Student: The target is a DUF4142 domain-containing protein from Cytophagales: MASCQSNSYYNAMNTNQQRFDGWQEENAIFLTETHDQILLIEDLSELAQKSATLRETYLLAEDIEKEMADLQLSYQVEATIHRIKLASALSESSDKVLNKLETISDDNFDQVFLQYLKSELNDLQQEVIAYKKEGHNDRIRELADKVNDLIDDLNETKKQLS

The starting design is an 84-residue minibinder: SAREFVKFLAKDLKEDEELEKEVKYILKELIKVQQQYIDLEEEGEESDEEEAEEIEEIIEIMREALIILYEILQETKKVKKEKQ

This is the structural model for those sequences.
Amino acid sequence: MASCQSNSYYNAMNTNQQRFDGWQEENAIFLTETHDQILLIEDLSELAQKSATLRETYLLAEDIEKEMADLQLSYQVEATIHRIKLASALSESSDKVLNKLETISDDNFDQVFLQYLKSELNDLQQEVIAYKKEGHNDRIRELADKVNDLIDDLNETKKQLS
Amino acid sequence: SAREFVKFLAKDLKEDEELEKEVKYILKELIKVQQQYIDLEEEGEESDEEEAEEIEEIIEIMREALIILYEILQETKKVKKEKQ
């Protein structure tokens, strides 16, 4: 049983499980899980804007946060259209990742942030590619395609992610 | 043709920030109305049945508006990228 402080993600999953079955439930799982990944990437980037020791890390973090905030709006629109509930806070597992980065010393912060960012972007990209290929809702597949295109663009244009 | 209609409307909207504010406003209001519908269904009273139908019609209108405005916002962002 999740703790009361991290219940938002668990409550969203339970609410959606009660509302939907079949492919509609799979749509809800996809949106809630990838939304949590986007929240984490946004929060990691916010932390990096406070803790980065290099200007190039700060600027990357600022750009990533802006892109994730735009995706947040897209996710809220799609979820609301489909009556899918999204979490308002990180899942317990995502919160642990953020907390780990918070404990990293100044000497290593930028390197560990970049490692976490690359890992999370890759994990998110794998999920959206899978939904784009196998998903059953055209609007959500378009959202998945938008996320995939963004990550491709970031990998191509941001030196630190290449 | 619907895509070209959306592009035509996007030319009349001059600021992404104003359009984004409208999308966020409708999003906020639609969430409230959806919750009102849920609250009525949980009450389960027979007199609430007609009210629930009226609210459901409002939800559909707001959902259509949200979809249209969001698509215009996305198309506006695409046009800006292509001009670069």
């Amino acid at each position: 049983m999740a703790s009361c402080q991290s219940n938002s993600y668990y409550n969203a999953m339970n609410t959606n499980q009660q509302r939907f079955d079949g492919w509609q439930e799979e749509n809800a799982i996809f949106l809630t899980e990838t939304h949590d990944q986007i929240l984490l990437i946004e929060d990691l980037s916010e932390l990096a804007q406070k803790s980065a020791t290099l200007r190039e890390t700060y600027l990357l973090a600022e750009d990533i946060e802006k892109e994730m905030a735009d995706l947040q709006l897209s996710y809220q629109v799609e979820a609301t259209i489909h009556r899918i509930k999204l979490a308002s806070a990180l899942s317990e597992s995502s919160d642990k990742v953020l907390n780990k980065l918070e404990t990293i010393s100044d000497d290593n912060f930028d390197q560990v942030f970049l490692q976490y960012l690359k890992s999370e972007l890759n994990d998110l990209q794998q999920e959206v590619i899978a939904y784009k290929k196998e998903g059953h809702n055209d609007r959500i597949r378009e959202l998945a395609d938008k996320v995939n295109d963004l990550i491709d663009d970031l990998n191509e244009t941001k030196k630190q992610l290449s | 043709s619907a895509r070209e209609f959306v592009k035509f409307l996007a030319k009349d909207l001059k600021e992404d920030e104003e359009l984004e504010k409208e999308v966020k406003y409708i999003l906020k209001e639609l969430i409230k109305v959806q919750q009102q519908y849920i609250d009525l269904e949980e009450e389960g009273e027979e007199s609430d049945e007609e009210e629930a139908e009226e609210i459901e019609e409002i939800i559909e209108i707001m959902r259509e508006a949200l979809i249209i405005l969001y698509e215009i916002l996305q198309e506006t962002k695409k046009v800006k990228k292509e001009k670069q």

Where do they meet?

Tutor: Binder helices 2 and 3 lie against a helical target patch formed by Leu73, Ser74, Gln76, Val77, Thr80 and Ile81. Around it are charged target residues, including Arg19, Asp70, Arg83, Lys85 and Arg139. All structures and binding outcomes here are computer predictions, not measurements.

Student: Could L66F give the binder a tighter hold on the target?

Tutor: No, the predicted hold is far looser. Binder Leu66, on helix 3, rests against target Val77, and with phenylalanine no reliable binding arrangement emerges. The rigid ring may be too bulky for this space. The starting design stays.

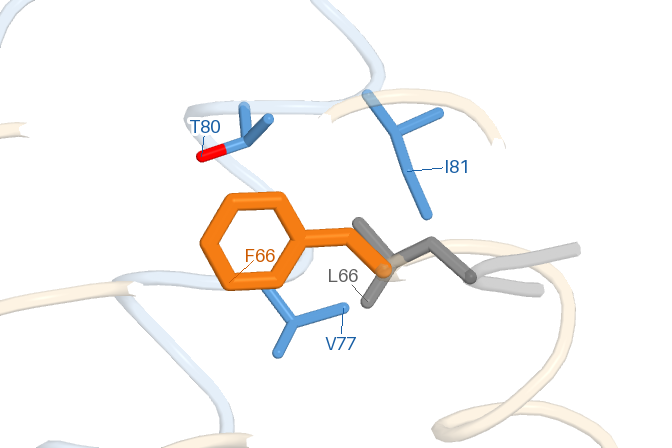
L66F is shown by target Val77, Thr80 and Ile81, with the old side chain gray, the new one orange and target residues blue. Throughout, dashed lines are the polar contacts of just the one model drawn; the text follows the consensus of the predictions, so the two can differ.

Student: Does Q34A improve, impair or maintain binding?

Tutor: It is predicted to improve it, making this the best design so far. On helix 2, Gln34 hydrogen-bonds to the backbone of target Thr80, which alanine only grazes. The binder shifts: its Ile31 meets target Gln76, its Gln35 bonds to target Thr80, and its Leu27 replaces Glu20 against target Leu73. A smaller side chain may let the helix settle better.

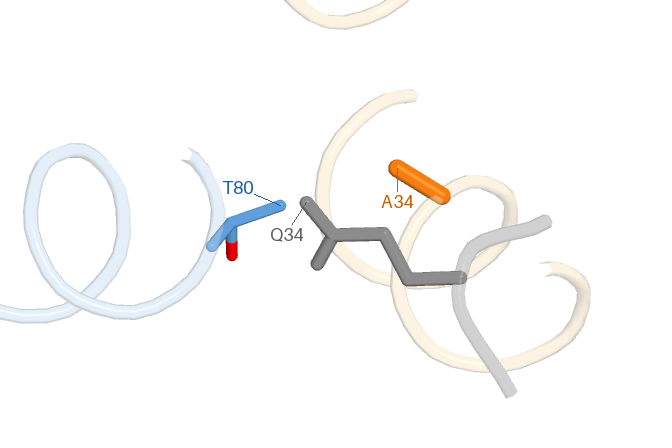
Q34A is shown by target Thr80, with the old binder laid onto the new pose.

Student: Is a candidate adding V33T, Q35V, E42D and R63L worth pursuing?

Tutor: No, it is expected to bind far worse. Binder Gln35 bonds to target Thr80, Glu42 pairs with target Arg19, and Arg63 bonds to the backbone of target Ile81, while Val33 has no lasting contact. The candidate finds no dependable placement, so the blame cannot be divided.

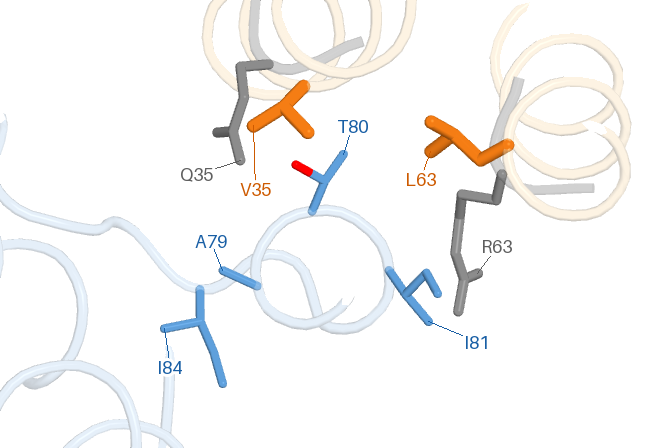
Q35V and R63L are laid onto the earlier pose near target Thr80, Ile81 and Ile84.

Student: Could I31S with E42S tighten the hold?

Tutor: No, the modelled hold is much looser. Binder Ile31 covers target Gln76 and Val77, whereas serine reaches only Gln76. At binder position 42, the salt bridge to target Arg19 becomes a hydrogen bond. Binder Leu27 also leaves target Val77, so lost hydrophobic cover and lost charge pairing may both matter.

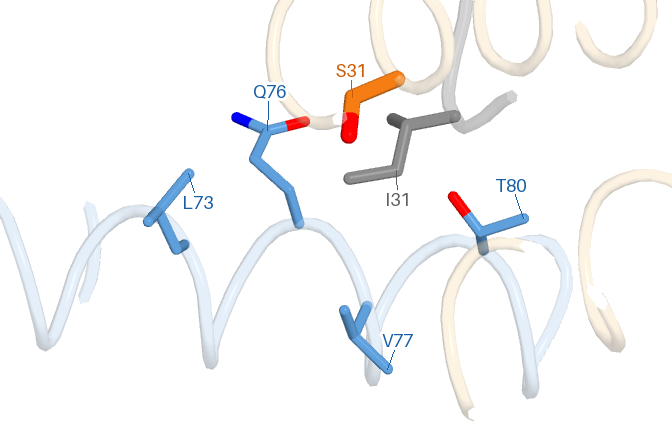
I31S is shown with target Leu73, Gln76, Val77 and Thr80.

Student: What is the estimate for E42D with Y70H?

Tutor: Binding is predicted to improve, and both mutations carry forward. Binder Asp42 keeps the salt bridge to target Arg19 and also nestles against it. Binder His70, like tyrosine, bonds to target Ser74 and lies on Val77, though the bond to target Lys146 goes. Shorter side chains with similar chemistry may fit better, but neither change is isolated.

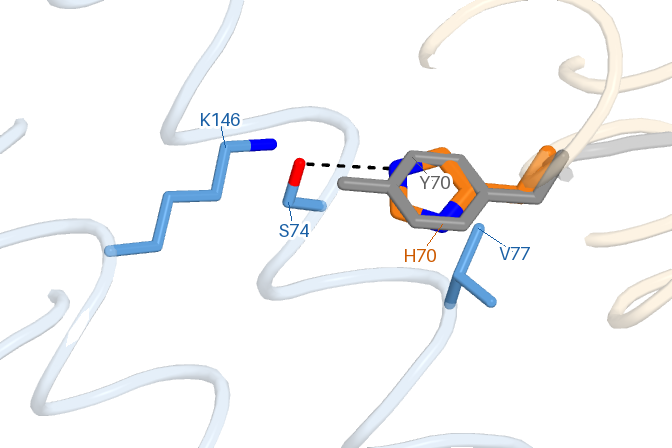
Y70H is shown with target Ser74, Val77 and Lys146.

Student: Is E22R with Q35V worth pursuing?

Tutor: Not for binding, which is predicted to be about unchanged, so neither is kept. Binder position 22 has no stable contact either way. Valine cannot make Gln35's hydrogen bond to target Thr80, suggesting that this bond is dispensable.

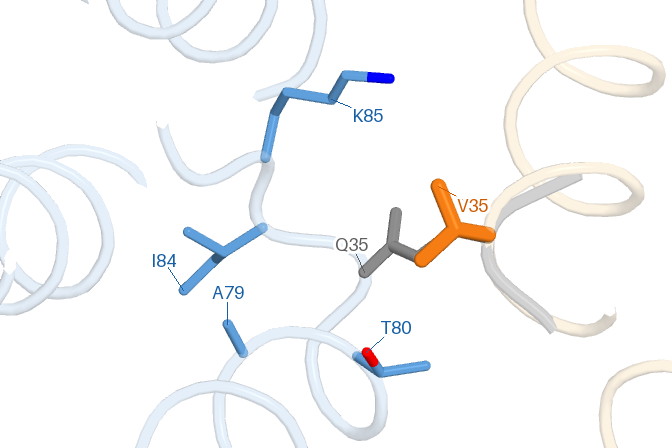
Q35V is shown with target Ala79, Thr80, Ile84 and Lys85.

Student: Could D42M with R63E give a firmer grip?

Tutor: No, the computed grip is far weaker, with no trustworthy docked structure. Methionine removes the charge that pairs with target Arg19, and glutamate cannot donate arginine's hydrogen bond to the backbone of target Ile81. Either could contribute.

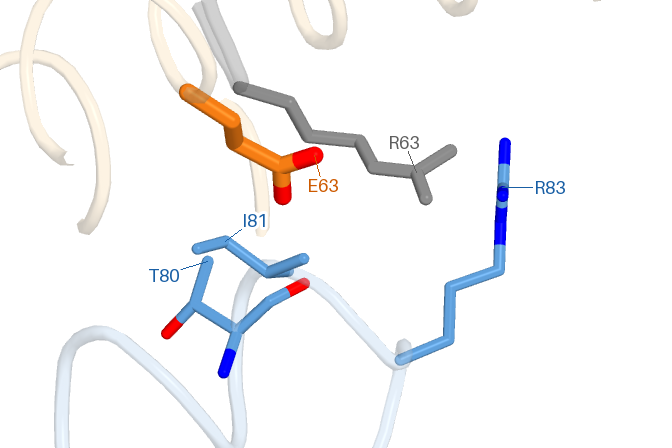
R63E is laid onto the earlier pose near target Thr80, Ile81 and Arg83.

Student: Does I67R help, harm or maintain binding?

Tutor: It is expected to harm it. Both side chains reach from helix 3 to target Ile81, but arginine also brings a positive charge near target Arg139. Repulsion is a plausible cause, and the binder keeps Ile67.

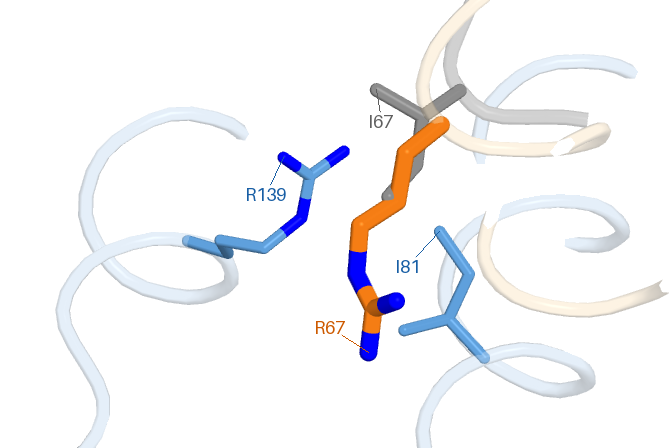
I67R is shown with target Ile81 and Arg139.

Student: Is the candidate with E41Y, E50K, L66M and V79L worth pursuing?

Tutor: Yes, it is predicted to bind better and becomes the best design so far. Binder Met66 sits on target Thr80, as leucine does by this stage. Tyr41 gives up a salt bridge and only brushes target Arg83, while binder positions 50 and 79 make no persistent contact. Binder Gln35 gains a bond to target Gln76. Flexible methionine may fit well, but the contacts single out no cause.

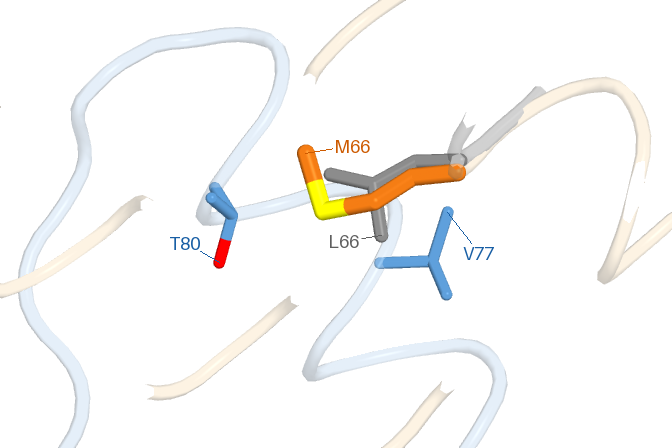
L66M is shown with target Val77 and Thr80.

Student: Could I59K, H70K, Q74H and K77Y tighten the hold?

Tutor: No, a far looser hold is predicted. On helix 3, Tyr77 loses lysine's salt bridges to target Glu67 and Asp70. Lys70 loses histidine's bond to target Ser74 and pairs with target Glu78, but approaches the target's positive Arg139. His74 keeps a bond to target Lys146 and adds one to Asp70, while Lys59 loses a faint contact with target Arg83. The charge penalties may outweigh the new bonds.

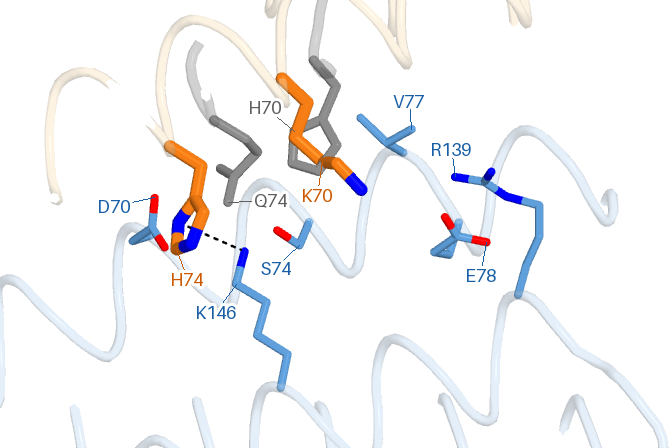
H70K and Q74H are shown with target Asp70, Ser74, Glu78, Arg139 and Lys146.

Student: How should Q35R with D39T affect binding?

Tutor: The prediction is that they impair it. Binder Asp39 bridges target Arg19 and Lys85, and neutral threonine holds neither. Binder Arg35 keeps the bond to target Gln76 but not Thr80. Making helix 2 more positive probably suits this basic edge of the target poorly.

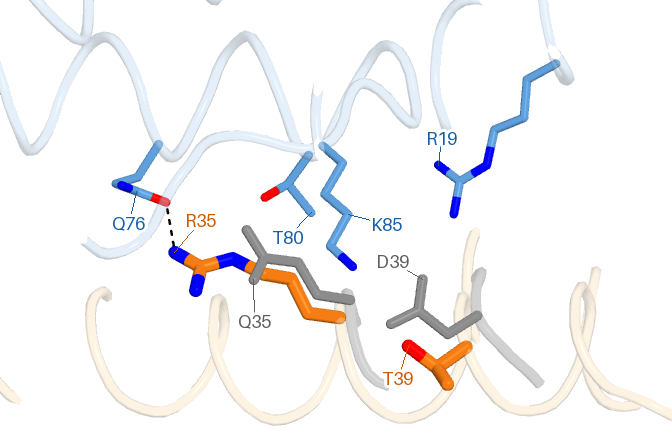
Q35R and D39T are shown with target Arg19, Gln76, Thr80 and Lys85.

Student: Is L27M with R63A worth taking further?

Tutor: No, its modelled binding is worse. Binder Met27 retains leucine's contacts with target Leu73 and Val77. Ala63, however, loses the backbone bond and most of the packing at target Ile81, and binder Ile31 slips off target Val77. Reduced cover of the patch may explain it.

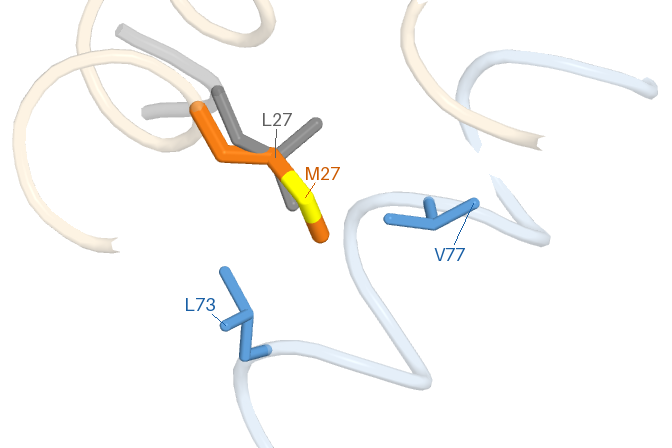
L27M is shown with target Leu73 and Val77.

Student: Could I59Y with M66Q strengthen the hold?

Tutor: No, it is expected to loosen. Binder Tyr59 leans more fully on target Arg83 and bonds to the target backbone at Thr80 and Ile81, but binder Arg63 loses its own backbone bond. Gln66 still meets target Thr80. The tyrosine may merely displace a partner, and burying a polar amide may be costly.

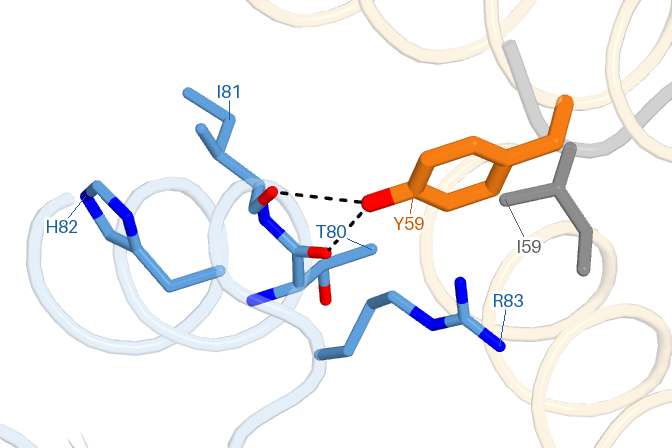
I59Y is shown with target Thr80, Ile81, His82 and Arg83.

Student: What is the estimate for L27Q, Q35K, R63F and Q74N?

Tutor: Predicted binding is maintained, and none is adopted. Binder Gln27 still covers target Leu73 and Val77, Lys35 bonds to target Gln76 but not Thr80, and Asn74 keeps the bond to target Lys146. Phe63 trades the backbone bond for packing across target Thr80 and Ile81. That packing might offset the losses, which include both salt bridges of binder Asp39.

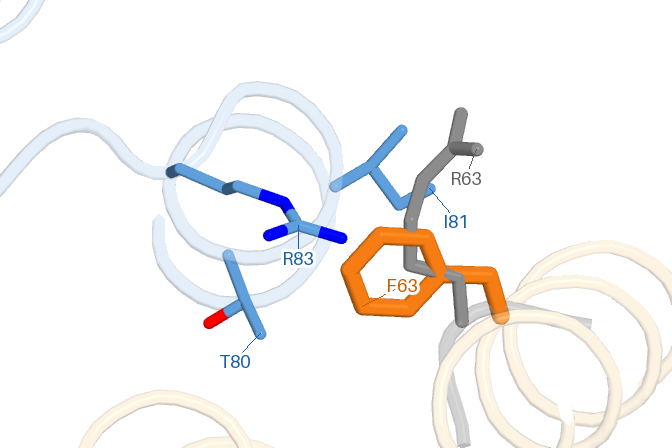
R63F is shown with target Thr80, Ile81 and Arg83.

Student: Is D42E worth pursuing?

Tutor: Not for binding, which is computed to be similar, so Asp42 stays. The longer glutamate still touches target Arg19 but moves its salt bridge to target Arg83. Either acid seems to serve, hinting that Y70H matters more in the earlier pair.

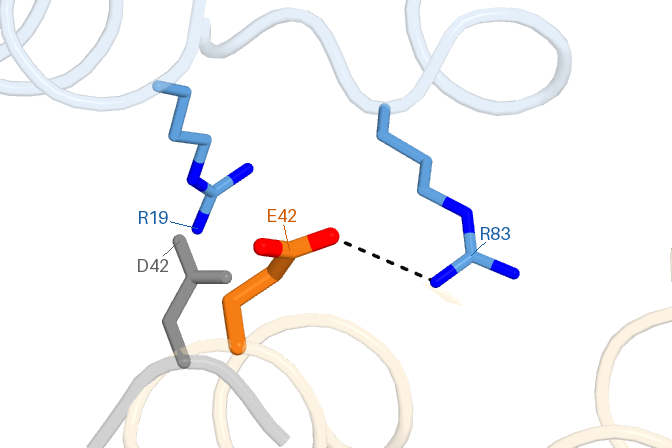
D42E is shown with target Arg19 and Arg83.

Student: Could G44V with E56D give a tighter hold?

Tutor: Yes, the predicted hold is tighter, and this becomes the best design so far. Binder Asp56 keeps glutamate's salt bridge to target Arg83, and position 44 has no regular target contact before or after. Replacing flexible glycine might steady helix 2, but the contacts do not explain the gain.

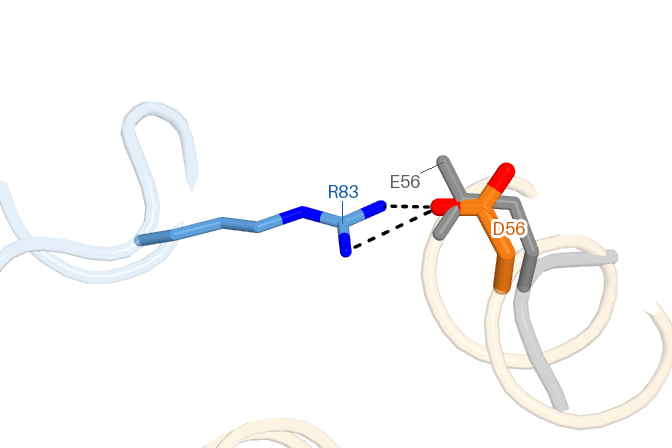
E56D is shown with target Arg83.

Student: Do L27I, Q35M, I59L and L73R improve, impair or maintain binding?

Tutor: They are predicted to impair it. Binder Ile27 scarcely reaches target Leu73 and Val77, and Met35 loses the bond to target Thr80. Leu59 stays against target Arg83. Binder Arg73 exchanges a light touch on target Leu73 for a salt bridge to target Asp70, apparently too little to repay the thinner packing.

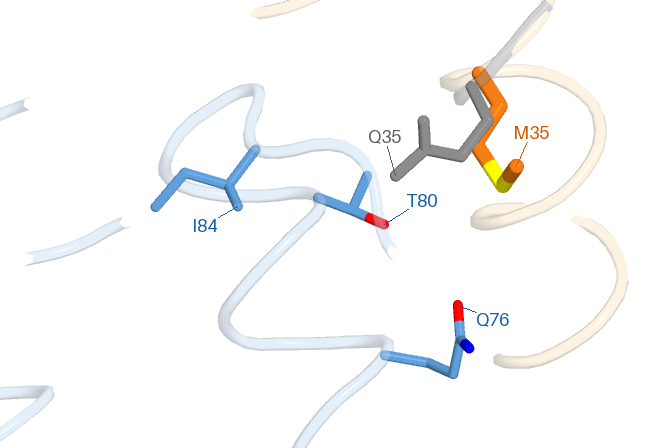
Q35M is shown with target Gln76, Thr80 and Ile84.

Student: Is D39E worth pursuing?

Tutor: Not for binding, which is expected to stay about the same, so Asp39 remains. Glutamate keeps the salt bridge to target Lys85 and drops the one to Arg19, suggesting that the binder does not need both.

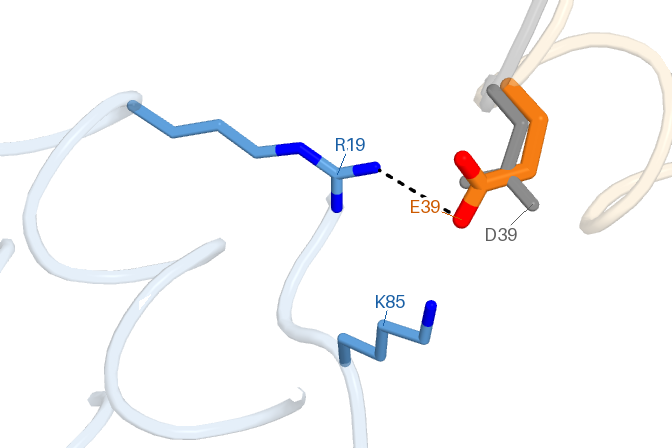
D39E is shown with target Arg19 and Lys85.

Student: Which design is best overall?

Tutor: The one carrying Q34A, E41Y, E42D, G44V, E50K, E56D, L66M, Y70H and V79L. Its interface is modelled with confidence, and its predicted binding is far better than the start's: SAREFVKFLAKDLKEDEELEKEVKYILKELIKVAQQYIDLYDEVEESDEKEAEEIDEIIEIMREAMIILHEILQETKKLKKEKQ

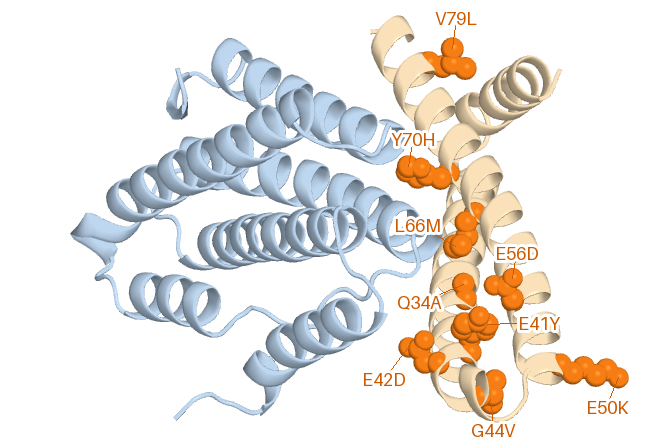
The final complex shows the target in pale blue, the binder in pale orange and side chains that differ from the start as orange spheres.

Student: What does this target want from a binder?

Tutor: The predictions favor close cover of target Leu73, Val77, Thr80 and Ile81, supplied by the binder's nonpolar Leu27, Ile31, Met66 and Ile67 and a large side chain at 63, arginine or perhaps phenylalanine. They also favor small alanine at binder position 34 and a ring at 70, such as histidine, that hydrogen-bonds to target Ser74.

Around the rim, they favor complementary charges: binder acids at 39 and 42 facing target Arg19 and Lys85, acids at 56 and 60 facing target Arg83, and binder Lys77 facing target Glu67 and Asp70.

The clearest things to avoid on the binder are phenylalanine at 66 and arginine at 67. Shrinking 31 or 63 and neutralizing 39, 42 or 77 also look unfavorable, though that evidence comes from combined mutations. An extra hydrogen bond or salt bridge is no assurance of better predicted binding when existing packing or charge pairs are lost.